# Mutating a nanobody against a Chloroflexota NTF2 family protein

A glutamate stood out at this site, an acidic side chain on a largely hydrophobic helical surface. It belonged to the target, a nuclear transport factor 2 family protein from Chloroflexota, and the binder was a nanobody (VHH). All structures here were modeled, so every effect on binding is a prediction rather than a measurement.

Target: MNEETGVQVVQDLYMAFGRGDLPAILAVLDEEVDWFFNGRSTDIPYAGHYYGHEQMMGFFATVATTCNVLAFGPHEILACGEHVVSMGSERVQVKATGCVFETEWLHLFTIRGDKIVRLREYYDTAAMAKAFRQFQQMPHE

Starting nanobody: DVQLQASGGGSVQAGGSLRLSCVASQNPIADYVMGWYRQVPGSQRERVALIHNDVTVYAGSVEGRFTISRDNAKNSIYLQMNNLKPEDSAVYYCRANNGQGYWGQGTQVTVSS

Computed backbone of the complex, before any changes:
Amino acid sequence: MNEETGVQVVQDLYMAFGRGDLPAILAVLDEEVDWFFNGRSTDIPYAGHYYGHEQMMGFFATVATTCNVLAFGPHEILACGEHVVSMGSERVQVKATGCVFETEWLHLFTIRGDKIVRLREYYDTAAMAKAFRQFQQMPHE
Amino acid sequence: DVQLQASGGGSVQAGGSLRLSCVASQNPIADYVMGWYRQVPGSQRERVALIHNDVTVYAGSVEGRFTISRDNAKNSIYLQMNNLKPEDSAVYYCRANNGQGYWGQGTQVTVSS
Repeated sequence: MNEETGVQVVQDLYMAFGRGDLPAILAVLDEEVDWFFNGRSTDIPYAGHYYGHEQMMGFFATVATTCNVLAFGPHEILACGEHVVSMGSERVQVKATGCVFETEWLHLFTIRGDKIVRLREYYDTAAMAKAFRQFQQMPHE
Repeated sequence: DVQLQASGGGSVQAGGSLRLSCVASQNPIADYVMGWYRQVPGSQRERVALIHNDVTVYAGSVEGRFTISRDNAKNSIYLQMNNLKPEDSAVYYCRANNGQGYWGQGTQVTVSS
């Protein structure tokens, strides 16, 4: 595996996501992919751990049915061996509340062959959880 | 803990249609990624179609010919198989996954030339 191939796999994932192409998304994921979105599922419906294509289908279906993605993309992609780190941002409207959140994010990929075998996603879960709760504002401190 | 009962298999001539059904009990299908897999002897089970929250995904070999659907009131999923080909012959299995995976019993589909 060269680092250029790993970056291309990650870019292919983002392009497939941007066009809503679930078969193409799954095609770059290992059959036993180990996927993590930080946070609690009680706060963010799609947060938590997902293993394999079936659970990943559930993850993307939950995102698609709960969110309108208004903007999404990487700003920087760095490769180191079999790992790729992508940093970017997104702006998303929560369908149920109408609330919009913005967050920077970090994605840590592990690539083997031409497949993603592991991904860790890290977001501002405080901003996200607030948008999903609707009408709940924590007092300052 | 969900229990799955598949039915609707049979023999048809190439170009024909079949509809498979899978009835779930113990838990609502809305809590699971539901799907259909198929297996020929000597091969791994292959994914045919998945459904969750009415979002669907299909294997490329069946797209445009097969349609997965659900009926939450009957706690059931279905696979409408049109324009069947001999290579679609297999044992078809209903699948549910909510973090743990569950399988139904297979139902045989045989498509003759």

Numbering runs sequentially along each chain, not by an antibody scheme. That glutamate, the target's Glu54, formed a salt bridge with the binder's Arg95 and hydrogen bonds with its Tyr37 and Asn97. The binder's Arg47 hydrogen-bonded to target His53, while CDR1 and CDR2 between them covered target Pro23, Leu26, Met57 and Ala61. All mutations were in the binder, and each design was built on and compared with the baseline, the best design up to that point.

## 1. V33T/N53L

Val33 in CDR1 rested against the target's Met57, and Asn53 in CDR2 only grazed its Ala61 and Thr65. The pair was predicted to bind more tightly and became the baseline.

Thr33 kept the Met57 contact, packed against target Glu54 and hydrogen-bonded to its backbone, while Leu53 settled on Ala61. The binder's His52 also gained target Gly58, and its Val57 gained Leu22 and Met57. Threonine adds a hydroxyl to a valine-like shape and leucine suits a nonpolar surface, so either mutation could have helped.

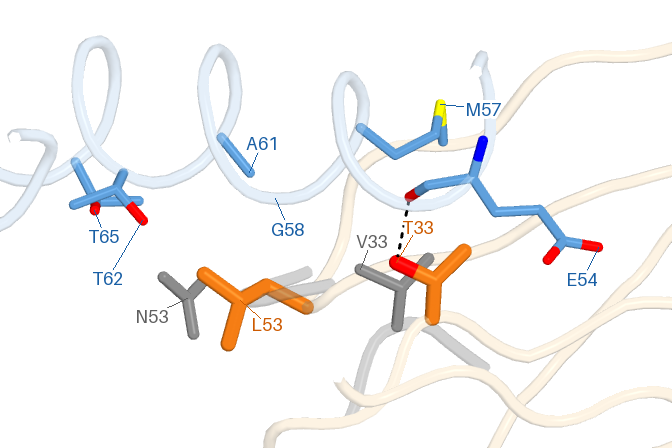
V33T/N53L near target Glu54, Met57, Ala61 and Thr65, with old side chains gray, new ones orange and target residues blue. Here and below, any dashes link polar atoms that lie close in one sampled model; the text goes by what most predictions agree on, which may be fewer bonds.

## 2. N97Y

Asn97 in CDR3 lay against the target's Glu54 and hydrogen-bonded to it. With tyrosine there, predicted binding was much weaker, and the model found no reliable pose. The large ring probably could not fit where the small amide had reached the glutamate.

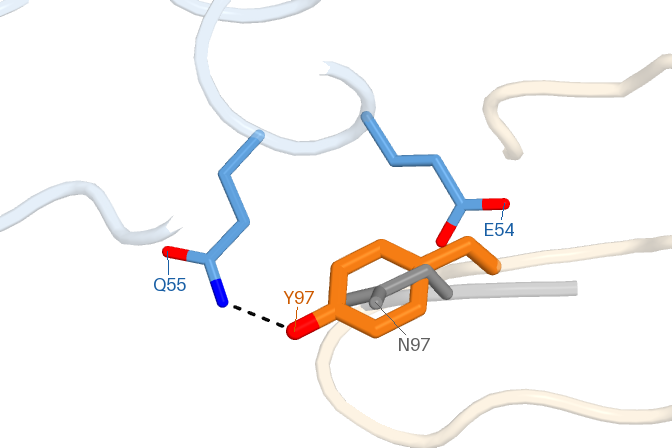
N97Y beside target Glu54 and Gln55.

## 3. L53T/V55P

In the baseline, Leu53 touched the target's Ala61 and Val55 its Leu22. This design was predicted to bind far more weakly, with no trustworthy placement. Threonine offers less hydrophobic surface and proline could have distorted CDR2, but their effects were not separated.

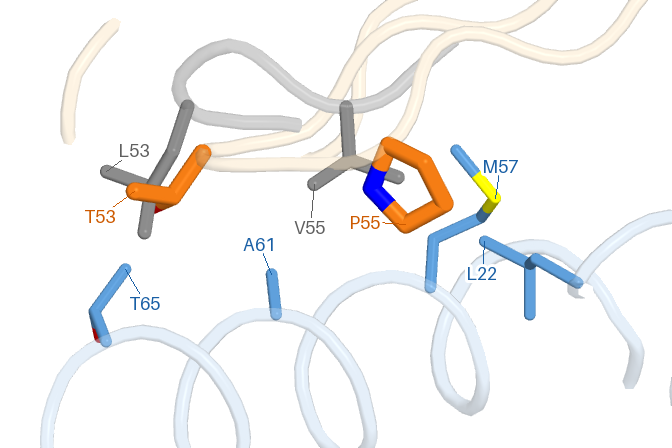
L53T/V55P laid onto the baseline pose, with target Leu22, Met57, Ala61 and Thr65.

## 4. T56K/N97V

Thr56 in CDR2 just brushed the target's Met57, and Asn97 hydrogen-bonded to its Glu54. The model predicted weaker binding.

Lys56 made no lasting target contact, Val97 touched Glu54 without a hydrogen bond, and the binder's Val57 lost target Leu22. The missing hydrogen bond was a plausible cause, though lysine may have contributed.

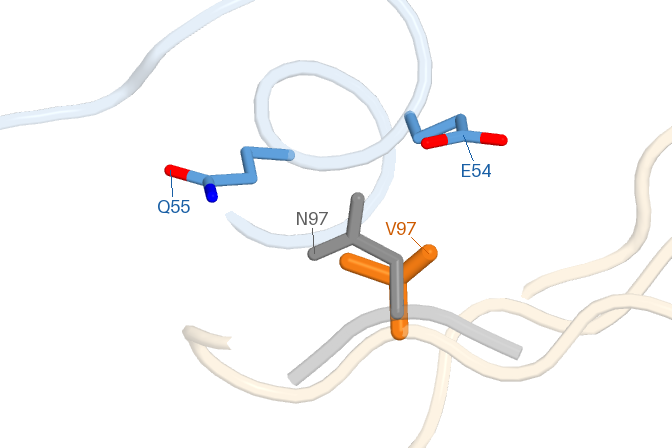
N97V beside target Glu54 and Gln55.

## 5. L50F

Leu50 in CDR2 sat against the target's Glu54 and Met57. Phenylalanine was predicted to bind much more weakly and left the pose uncertain. Both residues are hydrophobic, which suggested that size and shape mattered here.

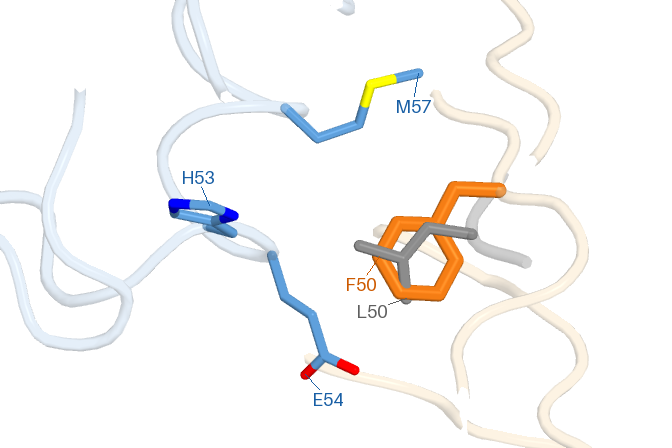
L50F with target His53, Glu54 and Met57.

## 6. T33N

Thr33 hydrogen-bonded to the backbone of target Glu54 and packed against that residue and Met57. Predicted binding fell sharply with asparagine, and no convincing complex emerged. Asparagine can donate hydrogen bonds too, but it lacks the compact branch and methyl group shared by valine and threonine, which probably suited Met57.

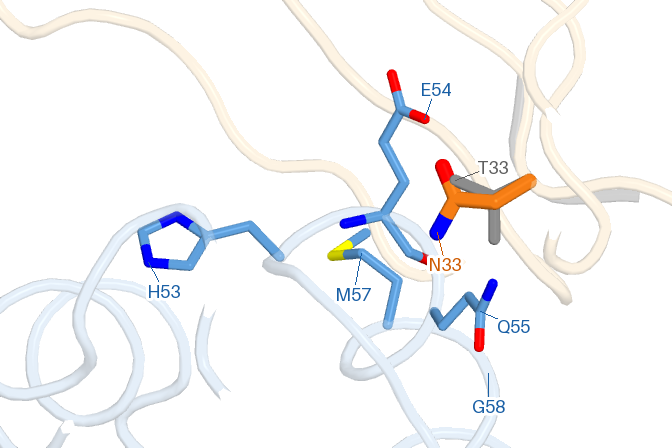
T33N laid onto the baseline pose, with target His53, Glu54, Gln55, Met57 and Gly58.

## 7. L53Y/R95I

Leu53 rested on the target's Ala61, and Arg95 in CDR3 formed the salt bridge with its Glu54. The combination was predicted to bind more weakly.

Tyr53 still met Ala61, and Ile95 touched Glu54 but could not pair with its charge. The binder's Val57 also lost target Leu22. Leaving a carboxylate at the interface without its positive partner was the likely cost.

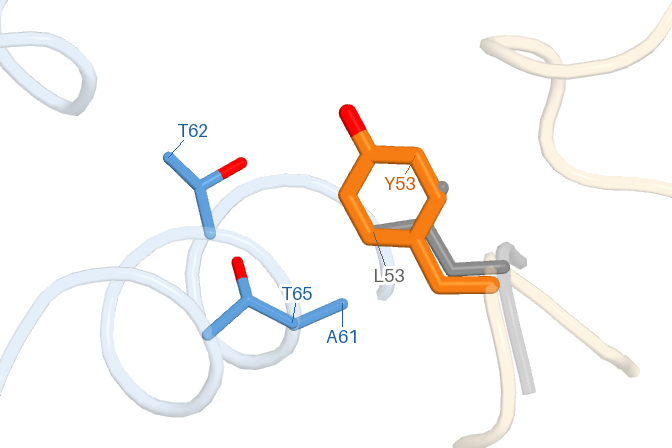
L53Y near target Ala61, Thr62 and Thr65.

## 8. L50Y

Tyrosine replaced the leucine that contacted the target's Glu54 and Met57. Binding was predicted to be far weaker, without a dependable pose. As with phenylalanine, an aromatic ring seemed to fit poorly, and the hydroxyl brought no evident rescue.

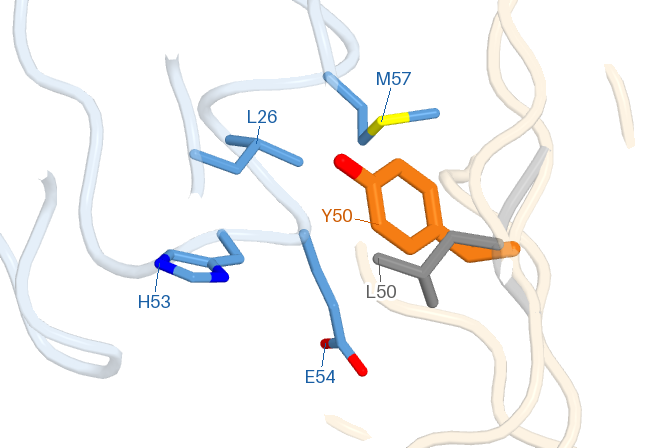
L50Y laid onto the baseline pose, with target Leu26, His53, Glu54 and Met57.

## 9. R95Y/N97V

Arg95 and Asn97 both engaged the target's Glu54, by salt bridge and hydrogen bond respectively. This design was predicted to bind much more weakly and could not be placed with confidence. Tyrosine has no positive charge and valine no polar group, so the glutamate probably lost both CDR3 interactions at once.

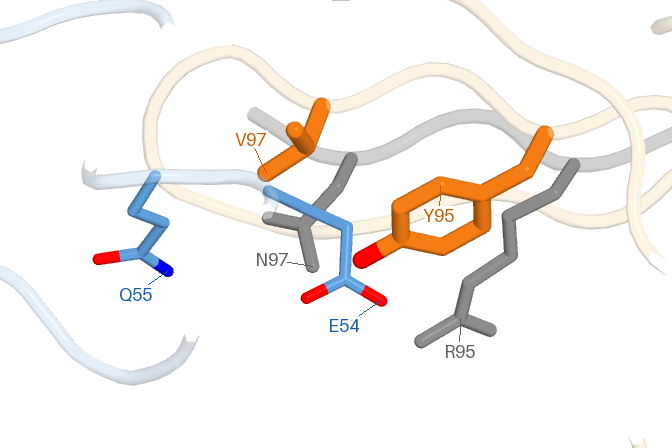
R95Y/N97V beside target Glu54 and Gln55.

## 10. L53Y

Leu53, which lay on the target's Ala61, was now changed to tyrosine alone. The result was predicted to bind more tightly and became the baseline.

Tyr53 touched the same alanine, so the contacts did not explain the gain, though a broad ring might cover that spot better. The comparison also identified R95I as the harmful mutation in design 7.

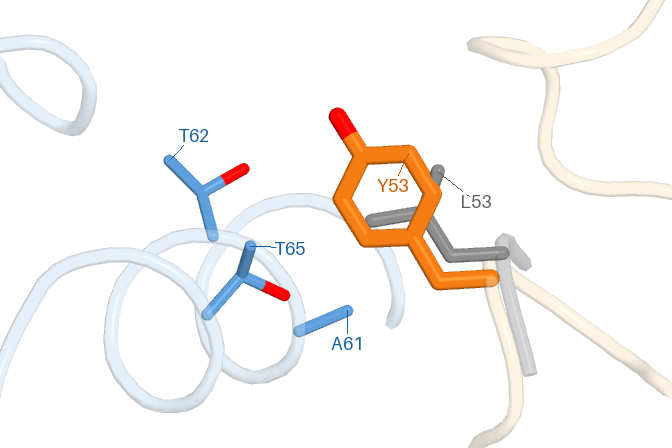
L53Y with target Ala61, Thr62 and Thr65.

## 11. L50I/Y53F

Leu50 contacted the target's Glu54 and Met57, and Tyr53 its Ala61. Conservative as both mutations were, predicted binding was far weaker and the pose unreliable. Isoleucine branches closer to the backbone than leucine, and the earlier sensitivity of position 50 made it the likelier cause. An effect of losing the tyrosine hydroxyl could not be excluded.

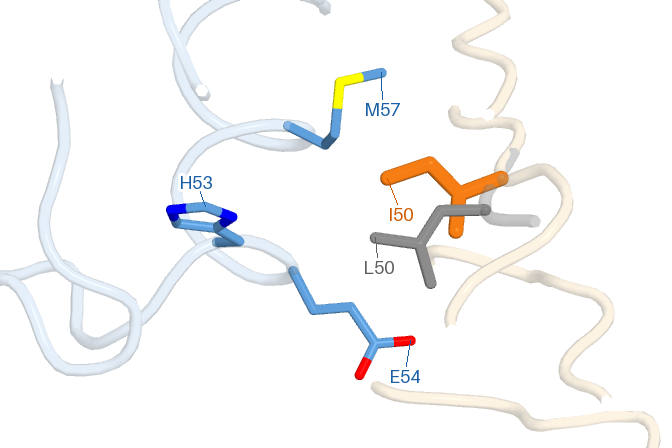
L50I with target His53, Glu54 and Met57.

## 12. I51V/V55L

Ile51 in CDR2 made only glancing contact with the target's Met57, and Val55 in this baseline touched its Ala61. Tighter binding was predicted, and both mutations were carried forward.

Val51 remained marginal, while Leu55 reached target Leu22, Phe60 and Ala61, and the binder's Val57 gave up Leu22. The longer leucine probably filled this hydrophobic patch better, although it was not tested without I51V.

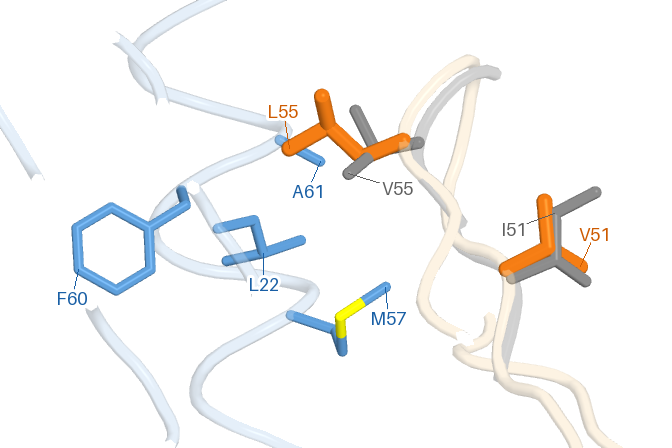
I51V/V55L with target Leu22, Met57, Phe60 and Ala61.

## 13. L50N/V57S

Leu50 lay against the target's Glu54 and Met57, and the binder's Val57 against target Pro23, Leu26 and Met57. The model predicted much weaker binding and gave no credible pose. Both mutations put polar groups where nonpolar side chains had flanked Met57, so either could have been responsible.

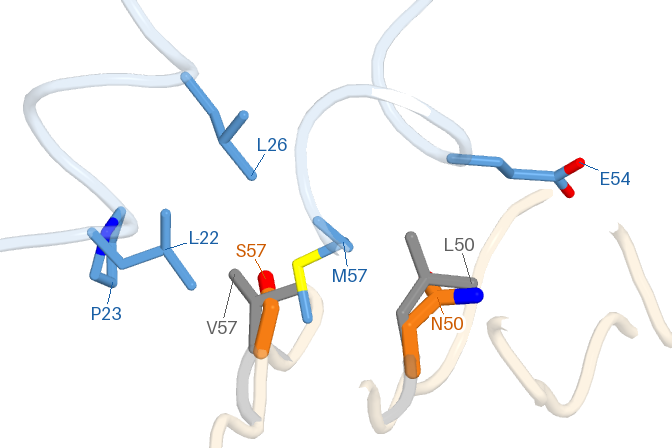
L50N/V57S laid onto the baseline pose, with target Leu22, Pro23, Leu26, Glu54 and Met57.

## 14. V51L/V57E

Val51 skimmed the target's Met57, while Val57 covered its Pro23, Leu26 and Met57. This pair was predicted to bind far more weakly, and its placement was uncertain. Burying a charge against that nonpolar patch was the more obvious liability, but V51L was not tested separately.

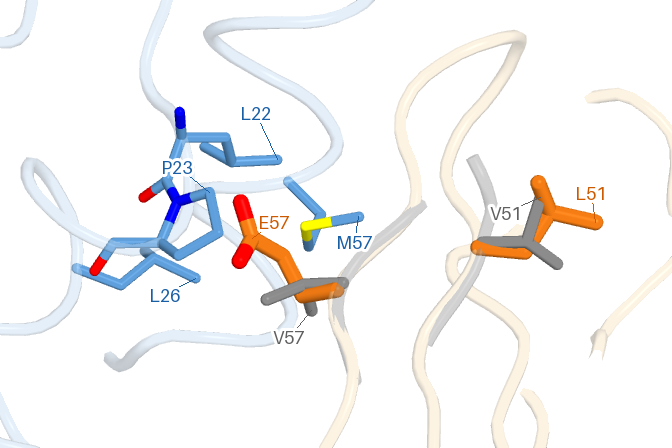
V51L/V57E laid onto the baseline pose, with target Leu22, Pro23, Leu26 and Met57.

## 15. L55V/N97Y

Leu55 spanned the target's Leu22, Phe60 and Ala61, and Asn97 hydrogen-bonded to its Glu54. Predicted binding was much weaker, with no well-defined complex. N97Y alone had done similar damage in design 2 and probably sufficed here, while the shorter valine may have added to the loss.

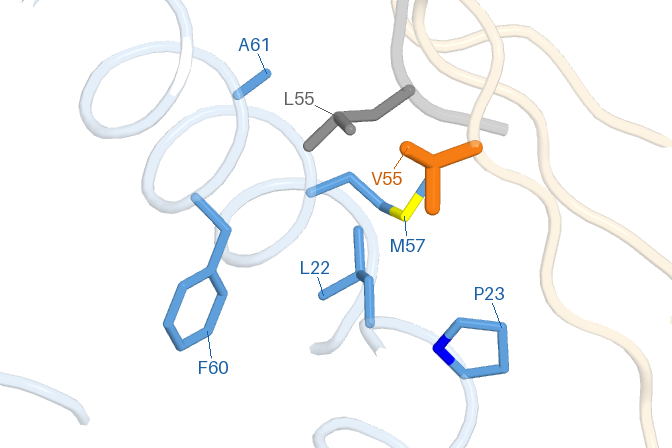
L55V with target Leu22, Pro23, Met57, Phe60 and Ala61.

## What this target wants from a binder

The best overall was design 12, carrying V33T/I51V/N53Y/V55L relative to the start. It was predicted to bind far more tightly than the starting nanobody, with a confidently modeled interface.

Final nanobody: DVQLQASGGGSVQAGGSLRLSCVASQNPIADYTMGWYRQVPGSQRERVALVHYDLTVYAGSVEGRFTISRDNAKNSIYLQMNNLKPEDSAVYYCRANNGQGYWGQGTQVTVSS

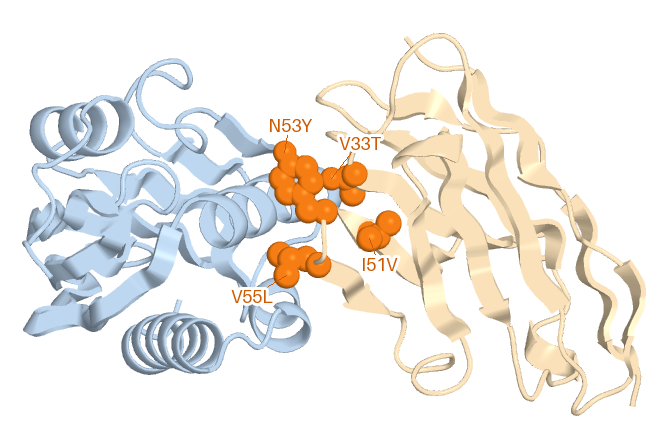
The whole final complex, with the target pale blue, the binder pale orange and side chains that differ from the start as orange spheres.

Around the target's Glu54, the predictions favored polar partners on the binder: a positive Arg95, a small amide at Asn97, and Thr33 bonding to the backbone while packing on Met57. The binder's Tyr37 and Arg47 hydrogen-bonded to target Glu54 and His53, and its His52 covered Met57, Gly58 and Ala61, but these three were never varied.

Elsewhere, the predictions favored closely fitted hydrophobic side chains in CDR2. Leu50 lay against target Glu54 and Met57, Tyr53 over Ala61 and Thr65, Leu55 across Leu22, Phe60 and Ala61, and Val57 on Pro23, Leu26 and Met57.

The clearest things to avoid, by these predictions, were losing the charge at binder position 95, an aromatic ring at 50, tyrosine at 97 and asparagine at 33. Other replacements at 50, proline at 55 and polar or charged residues at 57 also looked unfavorable, though they appeared only alongside other mutations.